The target was ribosome-binding factor A from a member of the Flavobacteriales; the sequence used may cover only one domain of it. This small bacterial protein takes part in maturation of the small ribosomal subunit.

Target sequence: MDSNRQRKVNQLLQEELAEIFRQQSADIGKNLLISVTEVKISVDLSTAKVYLSIFPPEKRSDLIEEIGIVKSQIRKILGLKLAKQLRRIPELIFRLDTTLDDIEKINKALKDGDENNILNK

The binder was a nanobody, a single antibody domain that contacts its target mainly through three loops, CDR1 to CDR3.

Starting binder sequence: QVQLQESGGGLVQAGGSLRLSCAASGNDSNILSMGWYRQAPGKEREFVAAIFFISFKFYADSVKGRFTISRDNAKNTVYLQMNSLKPEDTAVYYCASSSGTYWGQGTQVTVSS

Folding the sequences together gives this model.
Amino acid sequence: MDSNRQRKVNQLLQEELAEIFRQQSADIGKNLLISVTEVKISVDLSTAKVYLSIFPPEKRSDLIEEIGIVKSQIRKILGLKLAKQLRRIPELIFRLDTTLDDIEKINKALKDGDENNILNK
Amino acid sequence: QVQLQESGGGLVQAGGSLRLSCAASGNDSNILSMGWYRQAPGKEREFVAAIFFISFKFYADSVKGRFTISRDNAKNTVYLQMNSLKPEDTAVYYCASSSGTYWGQGTQVTVSS
């Protein structure tokens, strides 16, 4: 169960991380979109899981890996932005949010299954 | 604040090469992405190339295959290797941090025919 403190920190981190990623991609002339869909901070506020949705999908694996490599730099930027609101910035663990892909896989499997049934006959 | 300093511009003949450098310094010098923009006289500033994080590189179509962006994170320096230069590449080249929050003063590149 999330406390009021956890909910406030989750929202604050989500808003600031979203702005950090938006600023990184705003001017490149491609539709690279990195969205922060959820933040789940631990009960002791030491670690935050940050869920990212990345478009286009073919860039996800490489991009999530590189974000993980630079996570300490992202944490430092957060610290500068949130210095008056948080005493400590949690360690960040970045995860892909694959909810839409999971829905699409299910829809494709149903469609491919229908095709396979036709061909089996 | 971050300070960006370009160097390496100059006069070169068509078909030649130049290498631009952009050094970042200041109290916020851990920049996640950096890029190059250019502005020719009477034209809008346009995107040239950017590098995100470690190795994610993006190029304008007009320079793809001729220009290469690279980064030395230990030195907080970004490079633009410009090969096979054309007169239409003539412009002031600006280094910028992500989304144009910080800009350098620019370095002139002139390509003669």
């Amino acid at each position: 169960m999330d406390s009021n403190r956890q909910r406030k920190v989750n929202q604050l981190l989500q808003e600031e991380l979203a702005e950090i990623f938006r600023q990184q991609s705003a001017d490149i002339g491609k539709n690279l979109l990195i969205s922060v869909t959820e933040v789940k901070i631990s009960v002791d506020l030491s670690t935050a899981k940050v869920y990212l949705s990345i478009f286009p999908p073919e860039k996800r694996s490489d991009l999530i890996e590189e974000i993980g490599i630079v996570k300490s730099q992202i944490r430092k930027i957060l610290g500068l932005k949130l210095a008056k609101q948080l005493r400590r910035i949690p360690e960040l663990i970045f995860r892909l949010d694959t909810t839409l892909d999971d829905i699409e896989k299910i829809n494709k499997a149903l469609k491919d299954g229908d095709e396979n049934n036709i061909l089996n006959k | 604040q971050v300070q960006l300093q370009e160097s390496g511009g100059g006069l070169v003949q068509a078909g030649g090469s130049l290498r631009l450098s952009c050094a970042a310094s200041g109290n916020d010098s851990n920049i996640l992405s950096m890029g190059w923009y250019r502005q020719a006289p009477g034209k809008e500033r346009e995107f040239v190339a950017a590098i995100f994080f470690i190795s994610f590189k993006f190029y304008a179509d007009s320079v793809k295959g001729r220009f290469t962006i690279s980064r030395d994170n230990a030195k907080n320096t970004v490079y633009l290797q410009m090969n096979s230069l054309k007169p239409e590449d003539t412009a002031v080249y600006y280094c910028a941090s992500s989304s144009g929050t910080y800009w350098g003063q620019g370095t002139q590149v002139t390509v003669s025919s």

Structures and binding outcomes alike were computed, and none was measured. Residues are numbered sequentially along each chain.

The site lay mostly on target helices. One part ran from Ile20 to Ile28, and another from Lys59 through Glu66 and Val70 to Ile77, with Asn31, Leu32 and Ile34 nearby. Its surface mixed nonpolar side chains with polar and charged ones, notably Gln24 and Glu66. In the starting model, binder Leu32 and Ser33 (CDR1) met Gln24, a run of CDR2 residues from Phe52 to Phe58 covered much of the rest, and Ser99 (CDR3) reached Gln23. This design was the initial reference.

### Variant 1: S33T

S33T versus the reference, in predicted binding: a tie. The reference was kept. Binder Ser33, in CDR1, hydrogen-bonded to target Gln24 through both backbone and side chain. Thr33 preserved these links and added packing against Gln24. The likely reason for the small effect is that threonine retains serine's hydroxyl and adds only a methyl group.

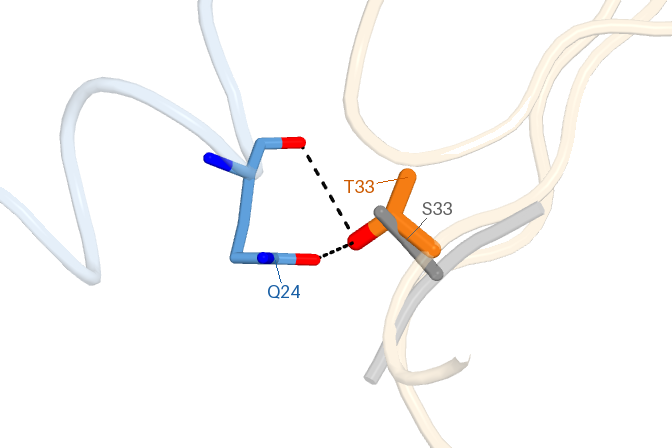
S33T beside target Gln24, with the old side chain in gray, the new one in orange and the target residue in blue. Throughout, dashed lines are the polar contacts of just the one model drawn; a bond that most other predictions lack is treated as absent in the text.

### Variant 2: L32S, I54H, S98L

With L32S, I54H and S98L in place, the binder appeared to underperform the reference by a wide margin in predicted binding. The reference was unchanged. Leu32 had packed on target Gln24, Val70, Ile74 and Ile77, and Ile54 on Glu66, Ile69 and Val70; Ser98 made only marginal contact. The model gave no dependable placement for the replacements. Small, polar Ser32 probably suited the nonpolar neighbors poorly, but the three effects cannot be separated.

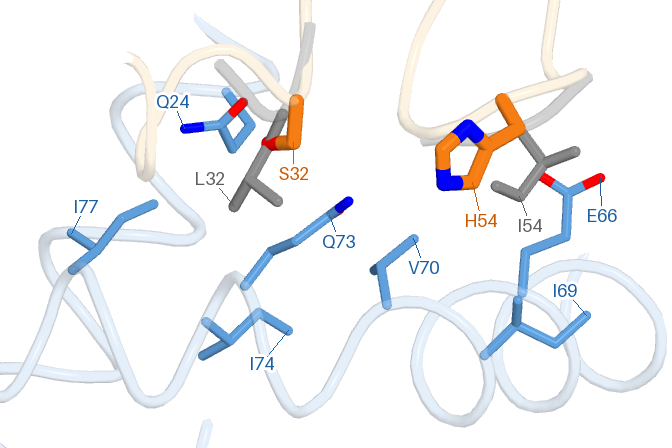
L32S and I54H laid onto the earlier pose, near target Gln24, Glu66, Ile69, Val70, Gln73, Ile74 and Ile77.

### Variant 3: F53Y, S55Q, F56M, S98A

With F53Y, S55Q, F56M and S98A in place, the binder was predicted to underperform the reference, again by far, and was not adopted. In CDR2, Phe53 had packed on target Phe21, Leu63, Ile67 and Val70, Ser55 had hydrogen-bonded to Glu66, and Phe56 had covered Lys59, Asp62, Leu63 and Glu66. None of the new side chains was placed reliably. Tyrosine's added hydroxyl may have fitted badly in the nonpolar surroundings of position 53, though any of the four replacements could have contributed.

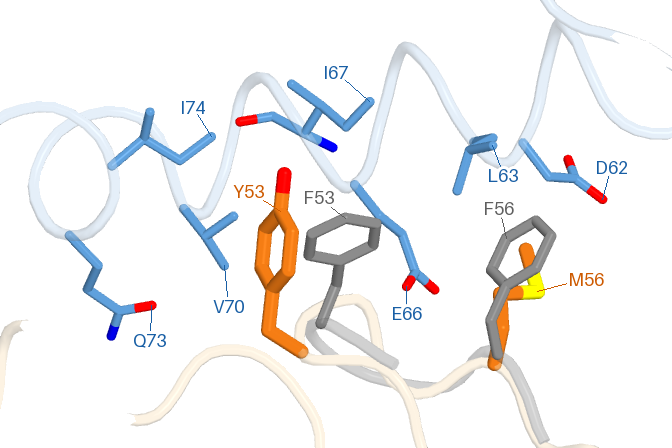
F53Y and F56M laid onto the earlier pose, near target Asp62, Leu63, Glu66, Ile67, Val70, Gln73 and Ile74.

### Variant 4: L32Q, S55H, S98H

L32Q, S55H and S98H together versus the reference, in predicted binding: a large advantage to the reference, which stayed in place. Leu32 had rested against target Val70, Ile74 and Ile77 as well as Gln24, while Ser55 had bonded to Glu66 through backbone and side chain. The variant's pose was too uncertain to show what replaced these contacts. Polar Gln32 was probably a poor substitute among aliphatic neighbors, but the histidines may also have mattered.

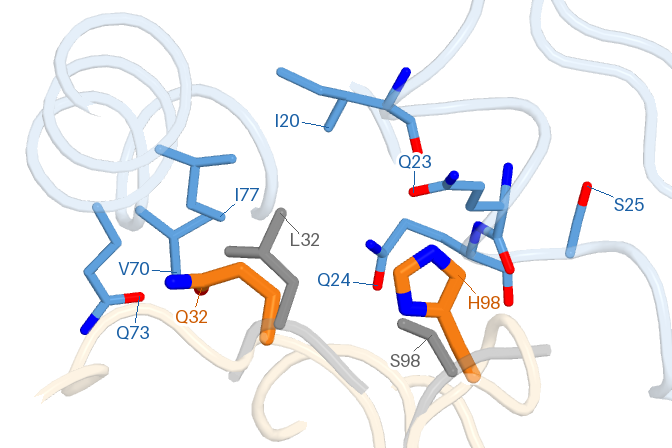
L32Q and S98H laid onto the earlier pose, near target Ile20, Gln23, Gln24, Ser25, Val70, Gln73 and Ile77.

### Variant 5: F52S

With F52S in place, the binder appeared to underperform the reference by far in predicted binding, so the reference stood. Phe52, in CDR2, had packed on target Gln24, Ser25 and Ile28. No trustworthy placement emerged for Ser52. As this was the only replacement, the predicted loss belongs to it, and the likely cause is the removal of a large aromatic side chain.

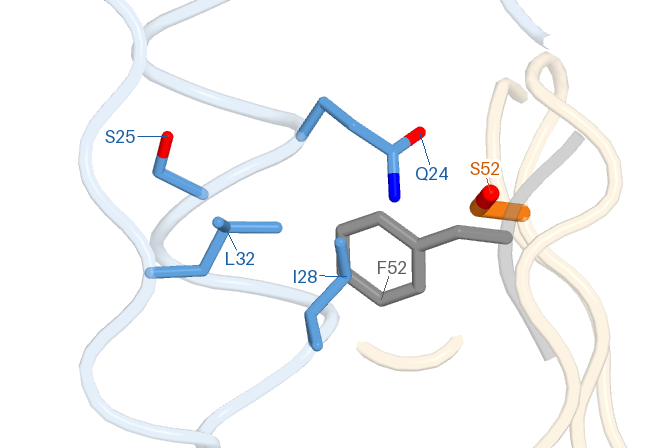
F52S near target Gln24, Ser25, Ile28 and Leu32.

### Variant 6: A50E, F52V, F53I, I54M

With A50E, F52V, F53I and I54M in place, the binder was predicted to underperform the reference, plainly though not drastically. The reference was retained. Ala50 had no steady target contact. Phe52 had packed on target Gln24, Ser25 and Ile28, Phe53 on Phe21, Leu63, Ile67 and Val70, and Ile54 on Glu66, Ile69 and Val70. The new side chains could not be placed with confidence. Exchanging two aromatic rings for smaller aliphatic groups may have left less surface covered, but the four changes were not tested apart.

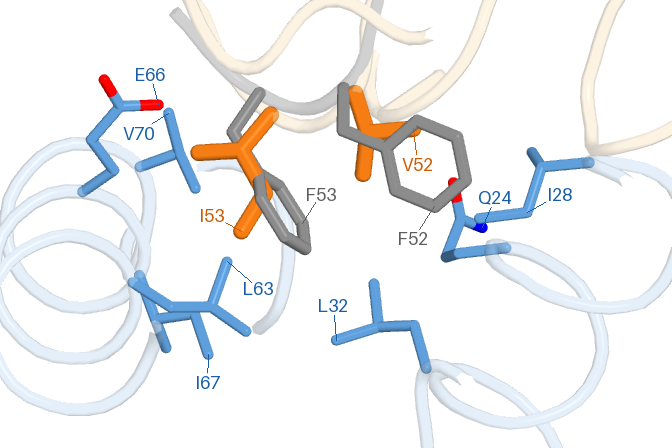
F52V and F53I laid onto the earlier pose, near target Gln24, Ile28, Leu32, Leu63, Glu66, Ile67 and Val70.

### Variant 7: F56T

F56T versus the reference, in predicted binding: a clear advantage to the variant, which became the new reference. Phe56 had packed on target Lys59, Asp62, Leu63 and Glu66. Thr56 kept only the Leu63 packing but hydrogen-bonded to Glu66 through both backbone and side chain. Elsewhere, Lys57 gained a backbone hydrogen bond to Lys59. A small hydroxyl-bearing side chain probably suited charged Glu66 better than an aromatic ring did.

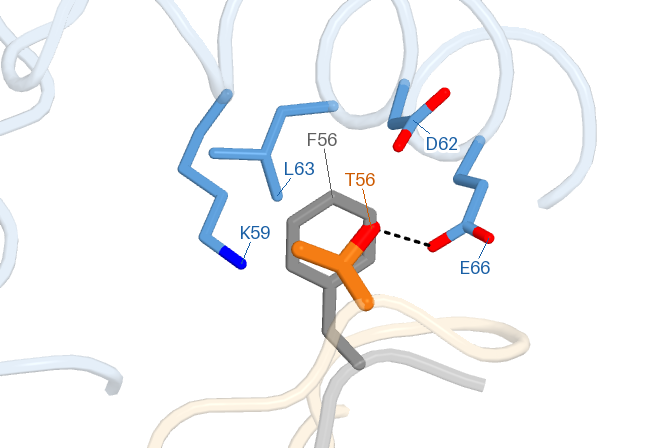
F56T near target Lys59, Asp62, Leu63 and Glu66.

### Variant 8: S98N, S99G, T101Q

With S98N, S99G and T101Q in place, the binder appeared to outbind the reference in predicted binding, by a clear margin. All three replacements were carried forward. In CDR3, Asn98 gained a backbone hydrogen bond to target Gln23 and packed on Gln24, and Gln101 packed on Gln23, which Thr101 had not steadily contacted. Gly99, lacking a side chain, gave up Ser99's hydrogen bonds to the target backbone from Gln23 to Ala26. The new contacts at 98 and 101 may have more than repaid that loss, but their shares are unknown.

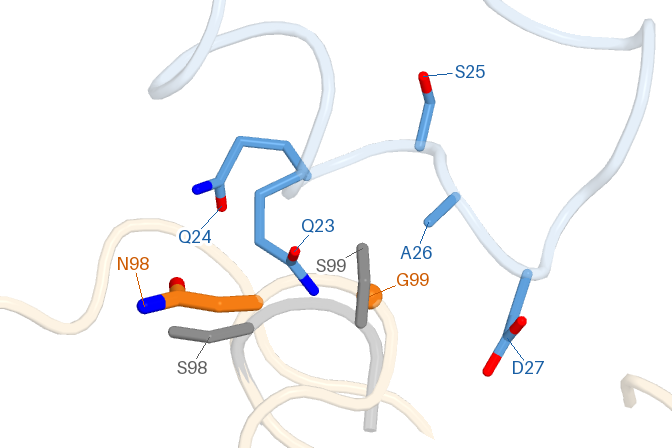
S98N and S99G near target Gln23, Gln24, Ser25, Ala26 and Asp27.

### Variant 9: I31R, I54P, N98L

With I31R, I54P and N98L in place, the binder was predicted to underperform the reference by far, and the reference did not change. All three original residues had made backbone hydrogen bonds: Ile31 to target Gln73, Ile54 to Glu66 and Asn98 to Gln23. The replacements had no dependable pose. Proline's restricted backbone may have been unsuitable at position 54, although the other two changes could be equally responsible.

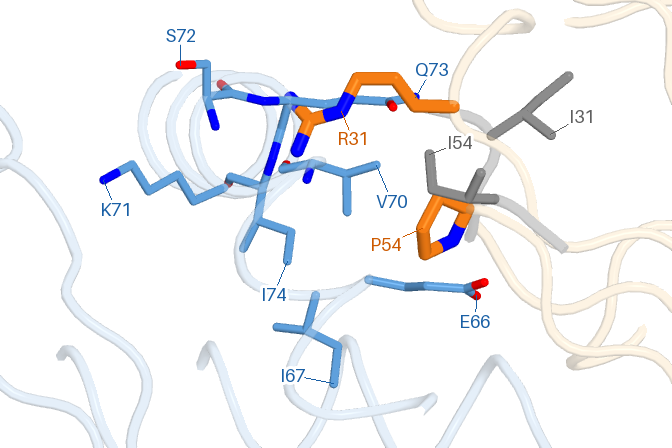
I31R and I54P laid onto the earlier pose, near target Glu66, Ile67, Val70, Lys71, Ser72, Gln73 and Ile74.

### Variant 10: S33T, S55K, G100R

S33T, S55K and G100R together versus the reference, in predicted binding: a tie, and none was carried forward. Thr33 kept its side-chain hydrogen bond to target Gln24 but not the backbone one. Lys55 kept the backbone bond to Glu66 but lost the side-chain bond made by Ser55. Arg100, replacing a glycine in marginal contact, formed a salt bridge with Asp27. That attraction between opposite charges may have offset the losses.

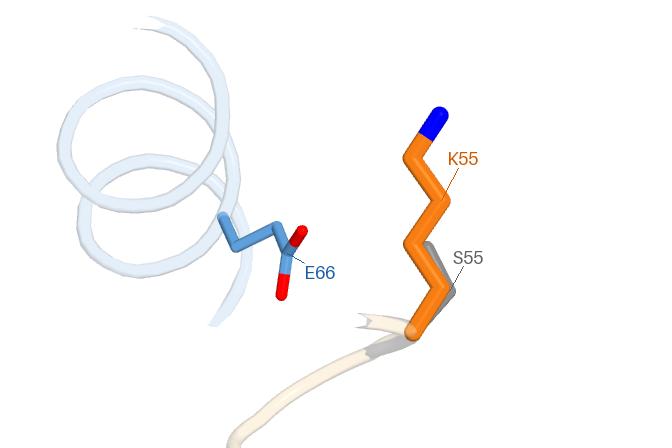
S55K near target Glu66.

### Variant 11: N30Q, S33P, G99D

With N30Q, S33P and G99D in place, the binder appeared to fall far short of the reference in predicted binding. The reference remained. Asn30 had packed on target Ile77, Ser33 had hydrogen-bonded to Gln24 through backbone and side chain, and Gly99 had only grazed the target. The new residues were not confidently positioned. Proline has no hydroxyl with which to replace serine's side-chain bond, a plausible but unisolated cause.

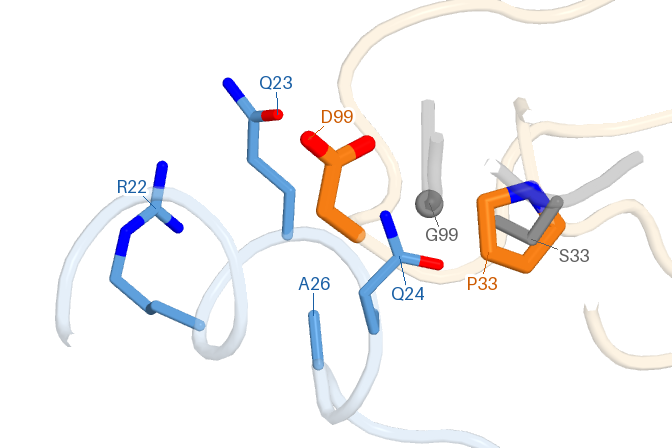
S33P and G99D near target Arg22, Gln23, Gln24 and Ala26.

### Variant 12: F53G

With F53G in place, the binder was predicted to underperform the reference by a large margin, and Phe53 was retained. It had packed on target Phe21, Ile34, Leu63, Glu66, Ile67 and Val70; Gly53 made only slight contact with Glu66 and Val70. New contacts elsewhere, including Phe52 with Leu63, did not make up the predicted deficit. With just one replacement, the loss can be assigned to position 53, probably because glycine has no side chain to fill the space.

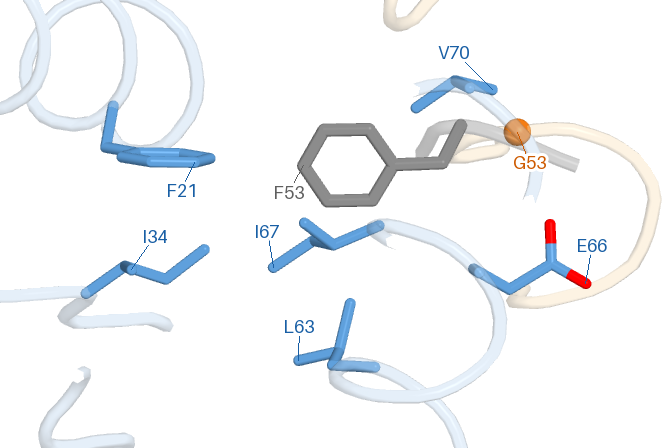
F53G near target Phe21, Ile34, Leu63, Glu66, Ile67 and Val70.

### Variant 13: S33H, T56E, F58Q, G100K

S33H, T56E, F58Q and G100K together versus the reference, in predicted binding: a large advantage to the reference, which was kept. Ser33 had bonded to target Gln24, Thr56 to Glu66, and Phe58 had packed on Leu32 and Lys59. The model offered no reliable arrangement for the new residues. T56E set a negative charge near negatively charged Glu66, so repulsion is a reasonable suspicion, but not an isolated one.

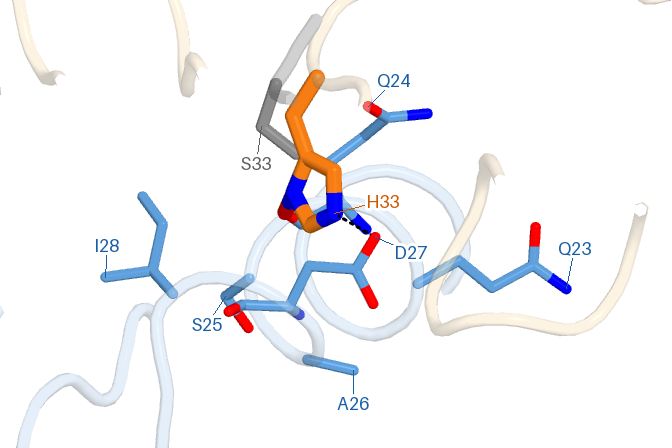
S33H near target Gln23, Gln24, Ser25, Ala26, Asp27 and Ile28.

### Variant 14: N30G, I31L, S33L, I54V

With N30G, I31L, S33L and I54V in place, the binder appeared to underperform the reference by far in predicted binding, and the reference stood. Gly30 lost Asn30's packing on target Ile77, and Leu31 lost the backbone hydrogen bond to Gln73. Leu33 packed on Gln24 and Ile28 and kept its backbone bond to Gln24, but not the side-chain bond. Val54 kept only its backbone bond to Glu66. The missing hydroxyl at position 33 may have contributed; the combination does not settle it.

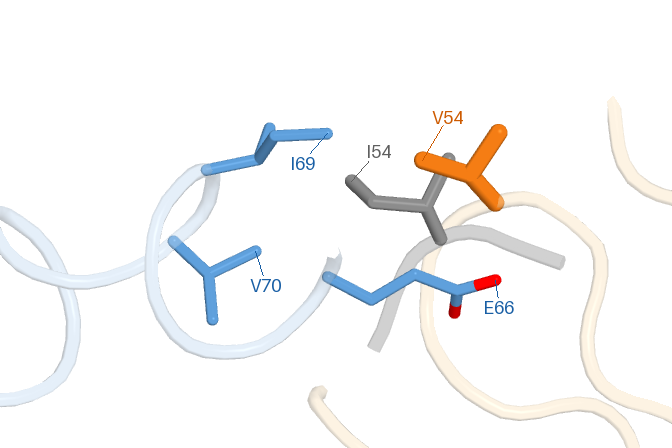
I54V near target Glu66, Ile69 and Val70.

### Variant 15: N30Q, L32R, S55R, F58Y

With N30Q, L32R, S55R and F58Y in place, the binder was predicted to underperform the reference heavily, and no replacement was adopted. Leu32 had packed on target Gln24, Gln73, Ile74 and Ile77, Ser55 had bonded to Glu66, and Phe58 had packed on Leu32 and Lys59. The substituted residues lacked a credible pose. A charged arginine at position 32 was probably unwelcome beside the isoleucines, though three other changes accompanied it.

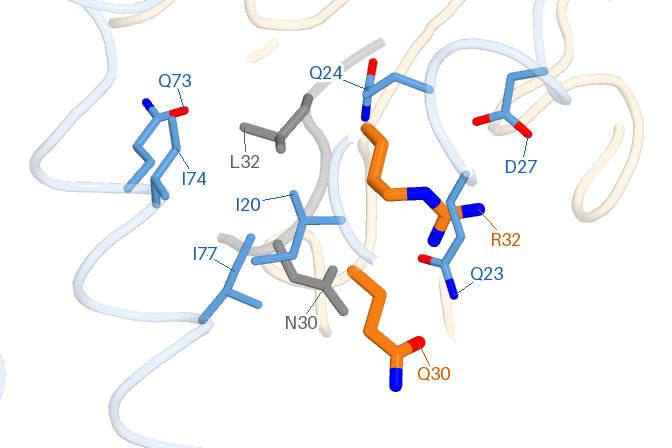
N30Q and L32R near target Ile20, Gln23, Gln24, Asp27, Gln73, Ile74 and Ile77.

### Variant 16: S29D, N30I, S33T, I54V

S29D, N30I, S33T and I54V together versus the reference, in predicted binding: a clear advantage to the variant. All four were carried into the new reference. Ile30 packed on target Gln73, Lys76 and Ile77, where Asn30 had met only Ile77. Thr33 kept the side-chain hydrogen bond to Gln24, and Val54 kept its backbone bond to Glu66 and most of its packing. Backbone bonds from residues 29 and 31 to Gln73 disappeared. Nonpolar Ile30 may have suited Ile77 better than asparagine, but the gain belongs to the set.

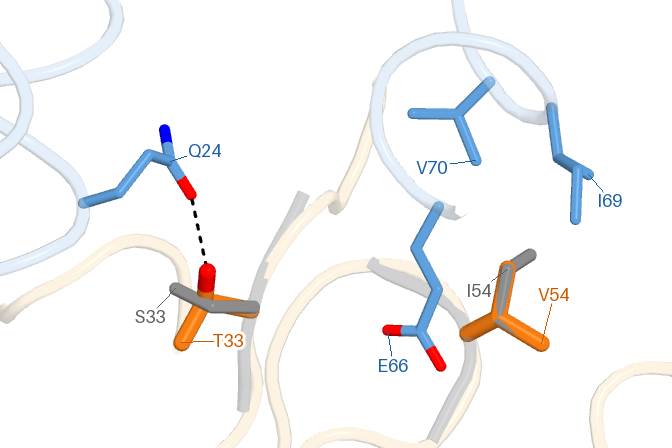
S33T and I54V near target Gln24, Glu66, Ile69 and Val70.

### Variant 17: F52Y, F53L, F58D, G99L

With F52Y, F53L, F58D and G99L in place, the binder appeared to trail the reference by far in predicted binding, and the reference was unchanged. Tyr52 kept packing only on target Leu32, and Leu53 lost contact with Phe21, Ile34 and Val70. Asp58 formed a salt bridge with Lys59 but gave up Ile28 and Leu32. Leu99 added packing on Gln23 and Ala26. The reduced nonpolar packing in CDR2 probably outweighed these additions.

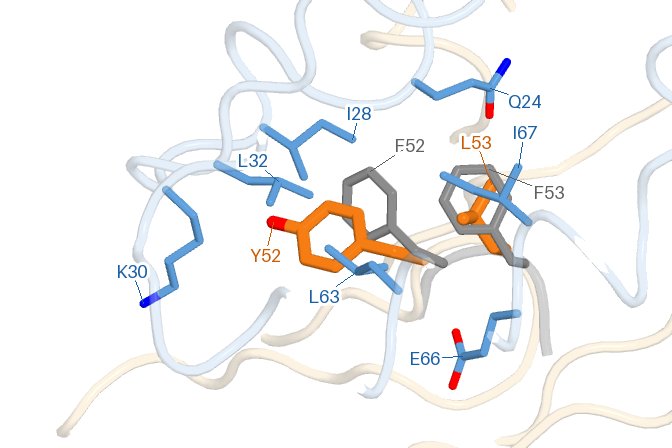
F52Y and F53L near target Gln24, Ile28, Lys30, Leu32, Leu63, Glu66 and Ile67.

### Variant 18: F52Q, V54K, S55H, G99S

With F52Q, V54K, S55H and G99S in place, the binder was predicted to underperform the reference by far, so none was kept. Gln52 exchanged Phe52's packing on target Gln24, Ser25, Ile28 and Leu32 for a hydrogen bond to the backbone of Gln24. Lys54 matched Val54's contacts, His55 lost the side-chain bond to Glu66, and Ser99 gained bonds to the backbone of Gln23 and Gln24. Loss of the aromatic ring at position 52 is a likely contributor, though not a proven one.

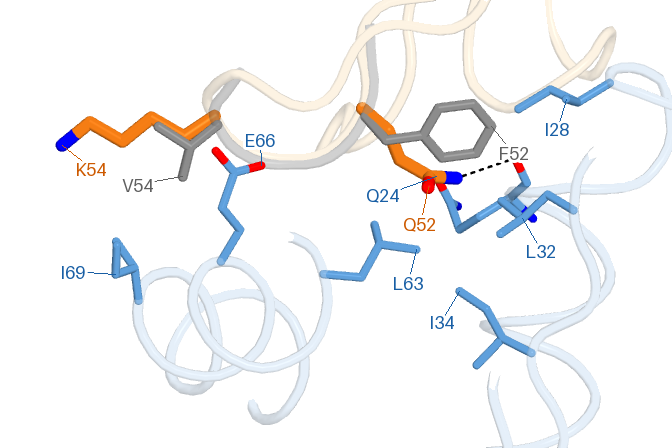
F52Q and V54K near target Gln24, Ile28, Leu32, Ile34, Leu63, Glu66 and Ile69.

### Variant 19: L32I

L32I versus the reference, in predicted binding: a plain advantage to the reference, which was retained. Leu32 had packed on target Gln24, Val70 and Ile77; Ile32 kept the first two but lost Ile77. The side chains are equal in size and both nonpolar, so their different branching probably explains the change in contact.

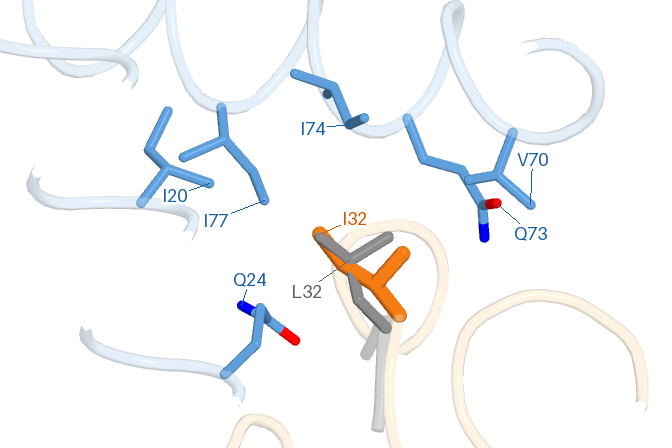
L32I near target Ile20, Gln24, Val70, Gln73, Ile74 and Ile77.

### The resulting design

The best design was the reference set by variant 16. It combined F56T; S98N, S99G and T101Q; and S29D, N30I, S33T and I54V. Its predicted binding was far better than the starting design's, and its interface was modelled with confidence.

Final binder sequence: QVQLQESGGGLVQAGGSLRLSCAASGNDDIILTMGWYRQAPGKEREFVAAIFFVSTKFYADSVKGRFTISRDNAKNTVYLQMNSLKPEDTAVYYCASNGGQYWGQGTQVTVSS

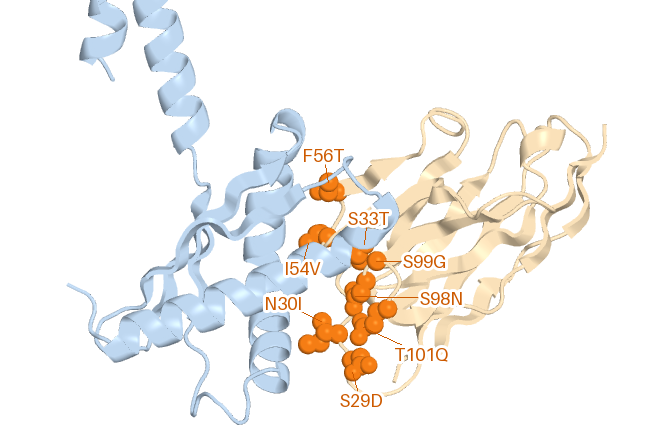
The whole complex, with the target in pale blue, the binder in pale orange and the side chains that differ from the start as orange spheres.

### What this target favors in a binder

The predictions favor a nonpolar CDR2 core. Phe52 and Phe53 have the firmest support, since F52S and F53G were each very costly alone, and every other replacement there sat in a losing combination. Leucine is favored at position 32: even isoleucine was worse, and polar or charged substitutes appeared only in losing sets. Phe58 also seems worth keeping, on weaker evidence.

Around that core, small hydroxyl-bearing side chains suit the polar spots. Serine or threonine at 33 can address target Gln24, and threonine at 56 clearly improved on phenylalanine opposite Glu66. Serine at 55 also bonds to Glu66; lysine there was tolerated only within a tied combination. Isoleucine at 30, valine at 54 and asparagine at 98 belong to improved designs, but their separate contributions remain unknown.

The predictions advise against shrinking the two core phenylalanines or placing polar groups at position 32. Proline at 33 or 54 and negative charge at 56 are also best avoided, more tentatively, because each was tested only alongside other changes. New hydrogen bonds or salt bridges did not reliably compensate for lost nonpolar packing.